Side-chain chemistry of a minibinder against a Bifidobacterium FHA domain-containing protein

This site on a Bifidobacterium FHA domain-containing protein mixes arginines with exposed hydrophobic side chains, so a partner has to cover greasy surface without stranding charged or polar groups. All structures and binding outcomes here were computed, and none was measured.

Target sequence: MDEMTFTVAGIPATKGSYRIVGGRKHGRLVADNERELPWRSAVANTIRRQWWQEHPNERLPRRKDACEIDAVWSLLRPRTIRRTHPAVKPDLDKLARALFDAVTDSGLIFDDGRIVHVTLTKTYCTSMREQGVRFTIHWLDDEPHRREEP

Starting binder: MTKKELYQEFIKAAEKAIKALRELKRVSEAIMDNTEDEDPESQMGFIVYVNADNAEFFPQAGKDLYAKL

Co-folded model of the target and the binder:
Amino acid sequence: MDEMTFTVAGIPATKGSYRIVGGRKHGRLVADNERELPWRSAVANTIRRQWWQEHPNERLPRRKDACEIDAVWSLLRPRTIRRTHPAVKPDLDKLARALFDAVTDSGLIFDDGRIVHVTLTKTYCTSMREQGVRFTIHWLDDEPHRREEP
Amino acid sequence: MTKKELYQEFIKAAEKAIKALRELKRVSEAIMDNTEDEDPESQMGFIVYVNADNAEFFPQAGKDLYAKL
């Protein structure tokens, strides 16, 4: 039974819609990647970096067994805002989508179809450097060839 | 080209990349320190800092490995 915990610093971001850029006459669609790509890179590379530190010279495992993810995002609360919970954009389900894509991209798991349970929380923080996500991935002991467990 | 010569080429390239990434981290952190957390320039500085820090790690690890060989 394996478990790993990652703390990823950065500004959490989600897949954006395309937007029109350029002048009215020459507008074109571009992906809104200004924030998403740096965030996905931060997640994936934090995973790869921590794996290398703990498992030097070993490739990422591309785990195929079922796993659970417990994740808490920290979003910067503007100084003028006093609400306790971040009932604002970005949407929690979209944050989860970006996280799962980055976990897969890192090579830690084979694909996000391996994820069978999640607990997701977004919360405020008050310092720029506290922004990010802390998540734990827990692989389940699901061997089809075992006779039985107590 | 021998393996040792190739390793030395990697080390030189890694040193250039690491130096550039460290300077980018320094400047990005200075921007963060001289702006408010909510300012767009401070947010961009943080994004760049985090990604440059991650990008520095693997060339450094490779450099350390090839220097032993």

The 69-residue binder laid its second helix along the target, while its first helix and acidic connecting loop met target R79, M128 and R129. Each variant was made from the template, meaning the best design so far.

The first variant combined E38Q and V50L. Loop residue E38 had rested against target P78 and R79, hydrogen-bonding to the latter's backbone, and V50 in helix 2 had touched target A9. Predicted binding fell sharply. No reliable pose emerged, so lost charge and added bulk could not be told apart as causes.

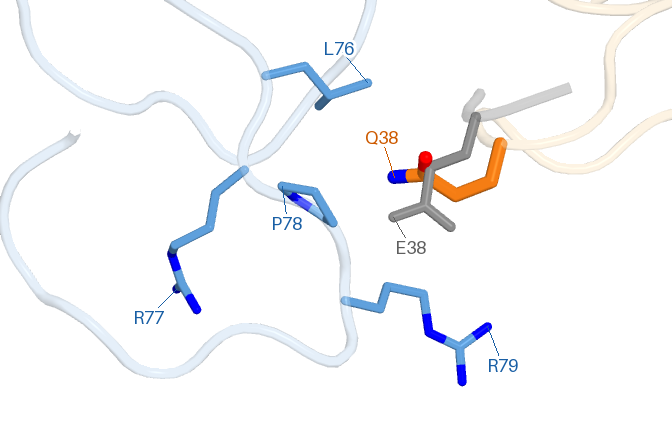
E38Q beside target L76 to R79, with the old side chain gray, the new one orange and target residues blue. The close-ups each come from a single predicted structure, whose polar contacts are dashed; only those that persist from model to model count as bonds in the text.

In helix 2, G45A changed a residue with no steady contact, while N54F replaced an asparagine that touched target N45 and hydrogen-bonded to R49. The pair compromised predicted affinity. F54 covered target A42, N45, T46 and R49, but that hydrogen bond was gone, as was one from binder N51 to target P38. Wider packing may not have repaid the polar losses.

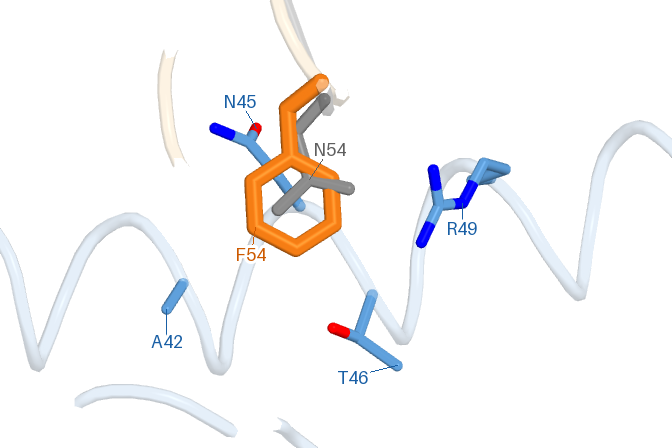
N54F with target A42, N45, T46 and R49.

N54H replaced the same asparagine, alongside L24I and Y49L, at helical positions lacking steady target contacts. The variant was predicted to be better able to bind, and became the template. H54 reached the same residues as phenylalanine had, but also hydrogen-bonded to target T46. Binder L49 grazed target R129, and binder E29 gained packing there. A ring that could both pack and hydrogen-bond plausibly helped, though its effect was not isolated.

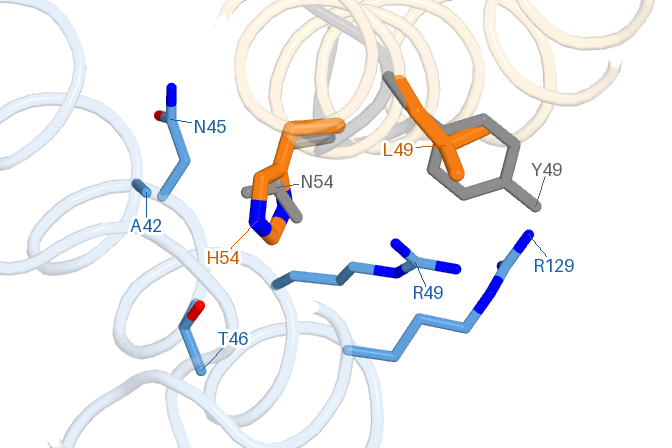
N54H and Y49L with target A42, N45, T46, R49 and R129.

Next came E36Y in the loop and Q43D in helix 2. E36 had formed a salt bridge with target R79, while Q43 had touched target I11 and M128 and hydrogen-bonded to R35. Modelled binding dropped steeply, leaving no dependable pose. Removing a charge partner or placing a carboxylate beside hydrophobic residues could each have been costly.

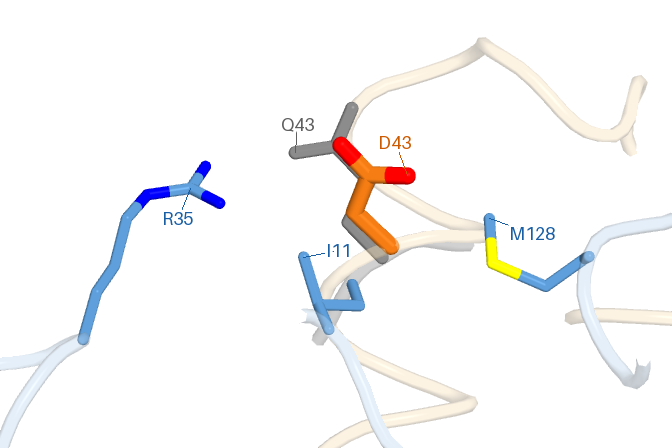
Q43D with target I11, R35 and M128.

D37N altered a loop residue hydrogen-bonded to the backbone of target M128, and F57I replaced a helix 2 ring lying against target R49, W52 and Q53. Together they severely compromised computed affinity. N37 touched target L76 and M128 without the hydrogen bond, and I57 reached only R49 on the target. Both ends of the interface seemed to have loosened.

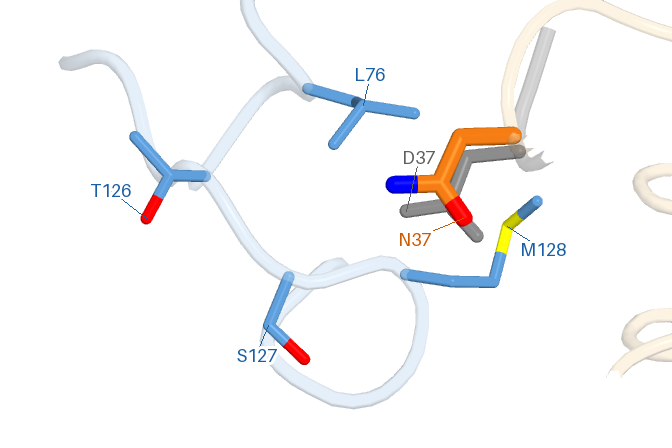
D37N with target L76 and T126 to M128.

H54F exchanged the histidine bonded to target T46, while D64N and Y66L changed helix 2 residues without steady contacts. The binder was predicted to be far less able to bind, and could not be placed reliably. Phenylalanine's inability to hydrogen-bond would fit both this result and N54F, although each had accompanying substitutions.

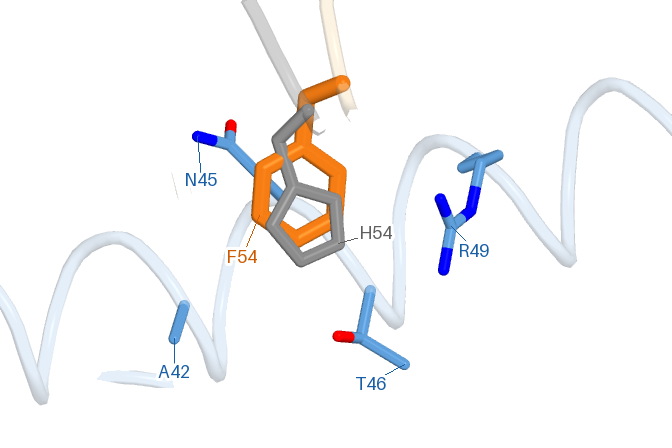
H54F with target A42, N45, T46 and R49.

E38Q, at the loop contact with target P78 and R79, was then paired with F58V, where a helix 2 ring had met target R48 and R49. Predicted binding went down. Q38 hydrogen-bonded to the backbone of target R77 instead of R79, V58 made no lasting contact, and binder A61 left target W52. Valine was probably too short to stand in for the ring.

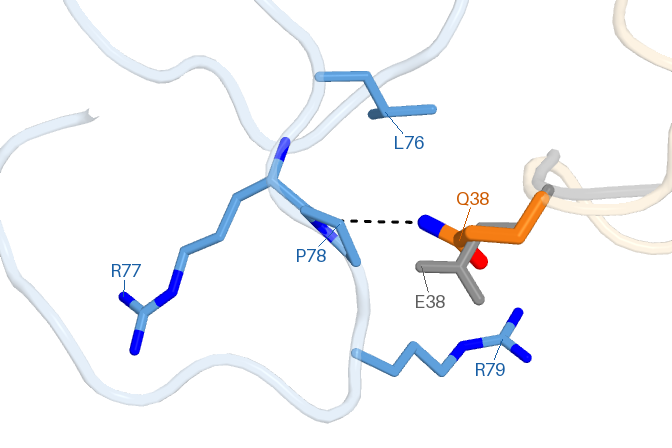
E38Q with target L76, R77, P78 and R79.

E36D shortened the acid paired with target R79, and F57E put a charge where the ring had covered target R49, W52 and Q53. The substitutions cut expected affinity heavily. D36 kept its salt bridge and E57 made one with target R49, but position 57 lost the other contacts and binder F58 came off target R48 and R49. An extra ion pair apparently could not replace aromatic packing.

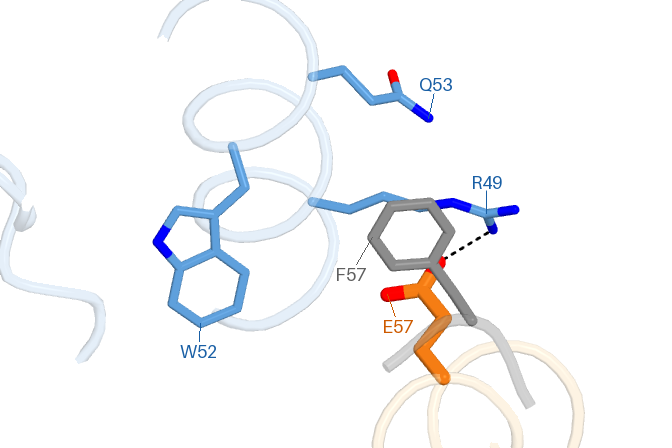
F57E with target R49, W52 and Q53.

D33T, F46L and F58V came together. D33 in helix 1 had paired with target R129, F46 in helix 2 had nestled among target A9, G10, I11, M128 and R129, and F58 had met target R48 and R49. The variant was modelled as much less able to bind, with no trustworthy pose. Losing two rings and a salt bridge at once probably removed too much.

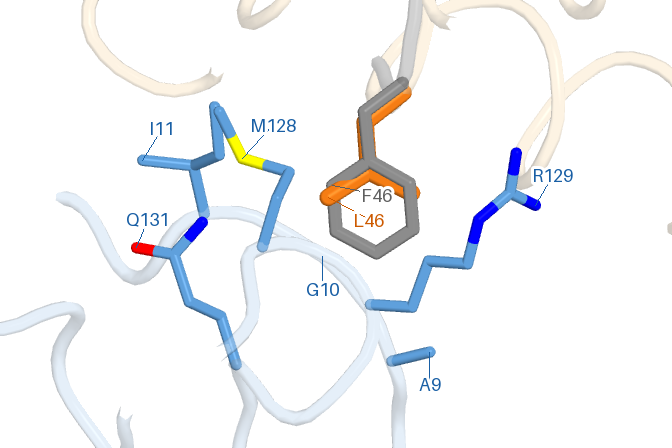
F46L with target A9 to I11, M128, R129 and Q131.

In helix 2, N51Q lengthened a residue that only brushed target P38, S41 and A42, and P59A replaced a proline with no steady contact. Predicted binding went up, and both substitutions entered the template. Q51 packed against target P38 and hydrogen-bonded to its backbone and to S41. The extra methylene probably brought the amide within reach, while alanine may have steadied the helix.

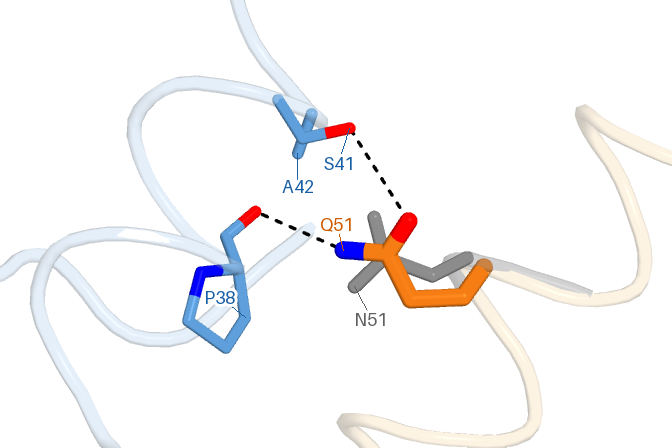
N51Q with target P38, S41 and A42.

E9R reversed a helix 1 charge outside the interface, and S42G trimmed a helix 2 serine that grazed target M128. The pair left predicted affinity about the same and was not kept. G42 still skimmed that methionine, suggesting that the serine hydroxyl contributed little.

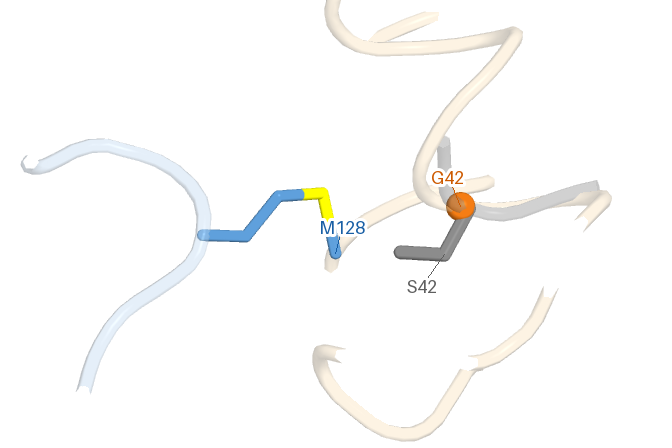
S42G with target M128.

S42G, beside target M128, returned with S28A in helix 1 and L69Q at the C terminus, neither at a contact position. This binder was expected to be about as able to bind, and the template stood. Binder Q43 and I47 lost their contacts with target R35 while binder D37 gained one with target S127, so the changes were perhaps minor or offsetting.

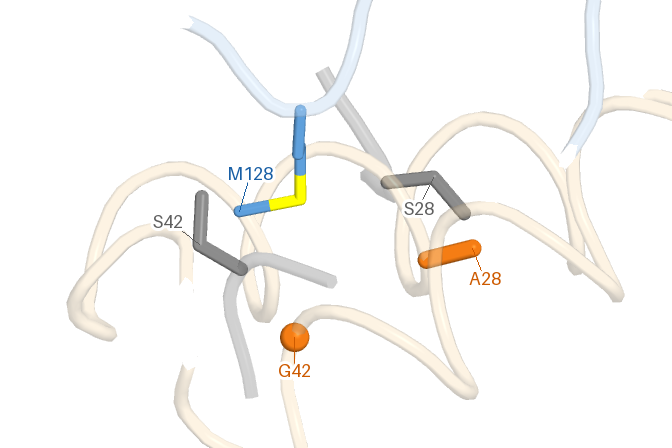
S42G and S28A with target M128.

F10M and Y66L replaced an aromatic residue in each helix, neither in steady contact with the target. Computed binding stayed roughly put, and the template was unchanged. The new residues also stayed off the target. The salt bridge from binder E29 to target R129 disappeared, apparently at little cost.

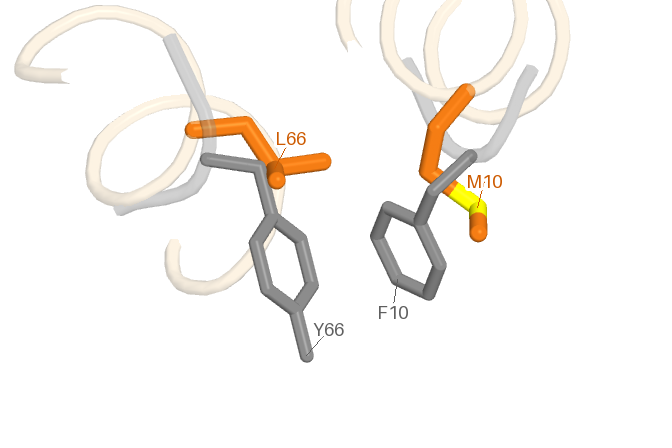
F10M and Y66L, with no target residue near enough to draw.

E29L and M32Q changed helix 1 residues that met target R129 by salt bridge and packing, respectively, while Q51H replaced the amide bonded to target P38 and S41. The substitutions lowered predicted affinity. L29 only brushed the arginine, and Q32 hydrogen-bonded to it. H51 kept the backbone bond but not the one to target S41, and binder I47 lost target R35 and P38. Either region could have been responsible.

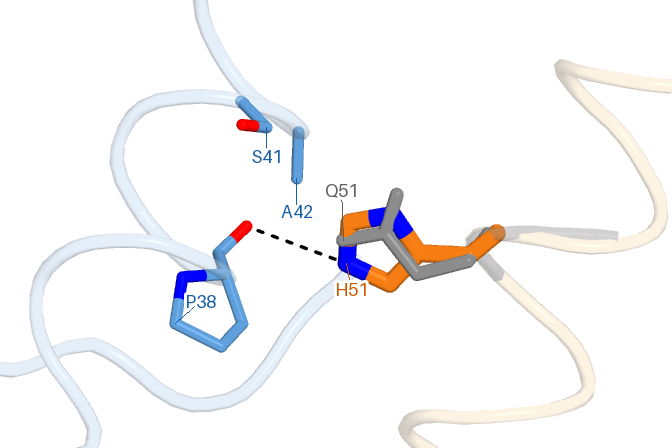
Q51H with target P38, S41 and A42.

F46I and I47L reshaped the middle of the interface, where F46 had spanned target A9 to I11, M128 and R129, and I47 had touched target I11, R35 and P38. The variant was predicted to be far less able to bind, and no convincing pose was found. As with F46L, hydrophobicity alone seemed insufficient at position 46, though neither substitution was tested singly.

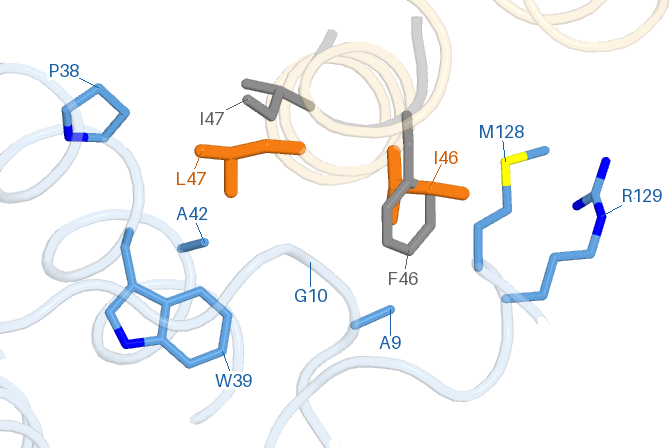
F46I and I47L with target A9, G10, P38, W39, A42, M128 and R129.

E38I, Q51L and H54S replaced residues hydrogen-bonded to the target at R79, at P38 and S41, and at T46, respectively. Modelled binding fell a long way. I38 made no steady contact, L51 merely packed against target P38 and S41, and S54 touched only target N45. Losing all those hydrogen bonds was the likely cause.

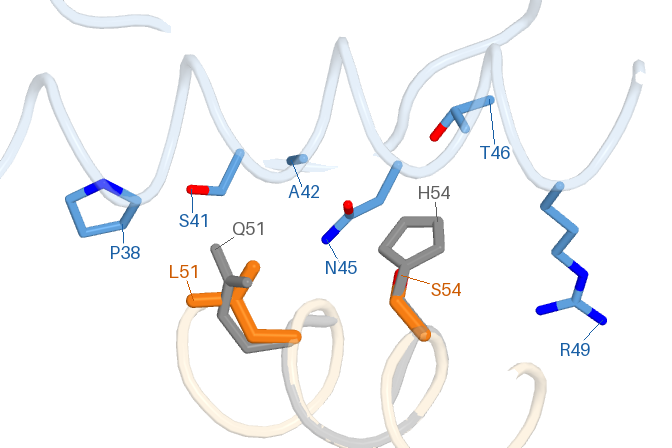
Q51L and H54S with target P38, S41, A42, N45, T46 and R49.

In helix 2, I47F enlarged the residue against target I11, R35 and P38, and A61S added a hydroxyl beside target W52. The pair greatly compromised predicted affinity. F47 retained only the proline contact, and although S61 still touched the tryptophan, binder F57 no longer did. The bulkier ring may have shifted the helix.

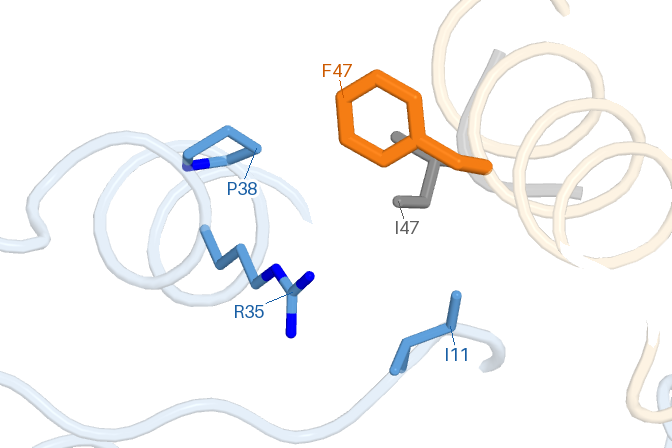
I47F with target I11, R35 and P38.

E38D shortened the loop acid on target P78 and R79, and S42I enlarged the serine near target M128. The binder was predicted to be less able to bind. D38 kept the backbone hydrogen bond but lost target P78, while I42 packed against target M128. Binder E29 and I47 also lost contacts, so the added bulk may have nudged the binder out of position.

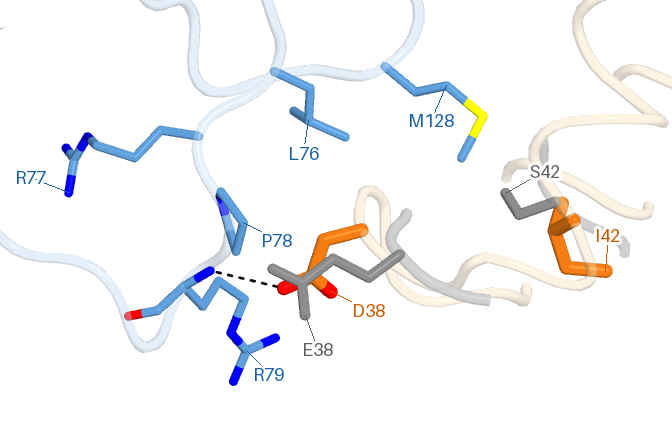
E38D and S42I with target L76 to R79 and M128.

The best design overall carried L24I, Y49L, N51Q, N54H and P59A. It was predicted to bind far better than the start, with a confidently modelled interface.

Final binder: MTKKELYQEFIKAAEKAIKALREIKRVSEAIMDNTEDEDPESQMGFIVLVQADHAEFFAQAGKDLYAKL

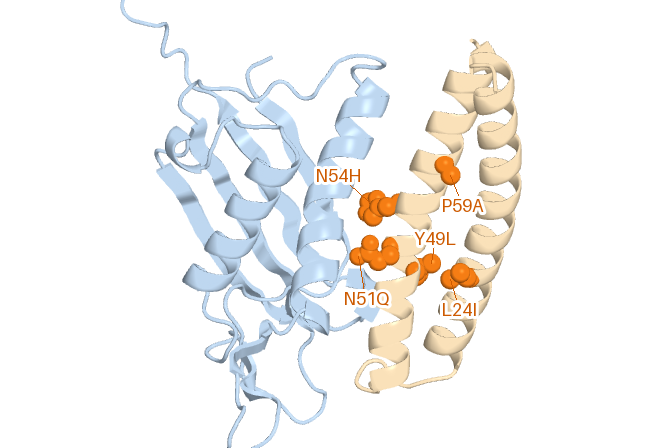
The final complex, with the target pale blue, the binder pale orange and side chains that differ from the start as orange spheres.

The predictions favored a second helix with aromatic F46 between target I11 and M128, isoleucine beside it at 47, and F57 and F58 over target R48 to Q53. Between these patches they favored polar residues with reach: Q51 for target P38 and S41, and H54 for target T46. In the binder's loop they favored E36 and E38 toward target R79, and D37 at the backbone of target M128. Binder positions 9, 10, 28, 66 and 69 tolerated the changes tried. Because substitutions came in groups, individual preferences remain inferences, but the predictions argued against replacing the interface phenylalanines, neutralizing the loop acids, or giving up the hydrogen bonds at 51 and 54 for hydrophobic contact.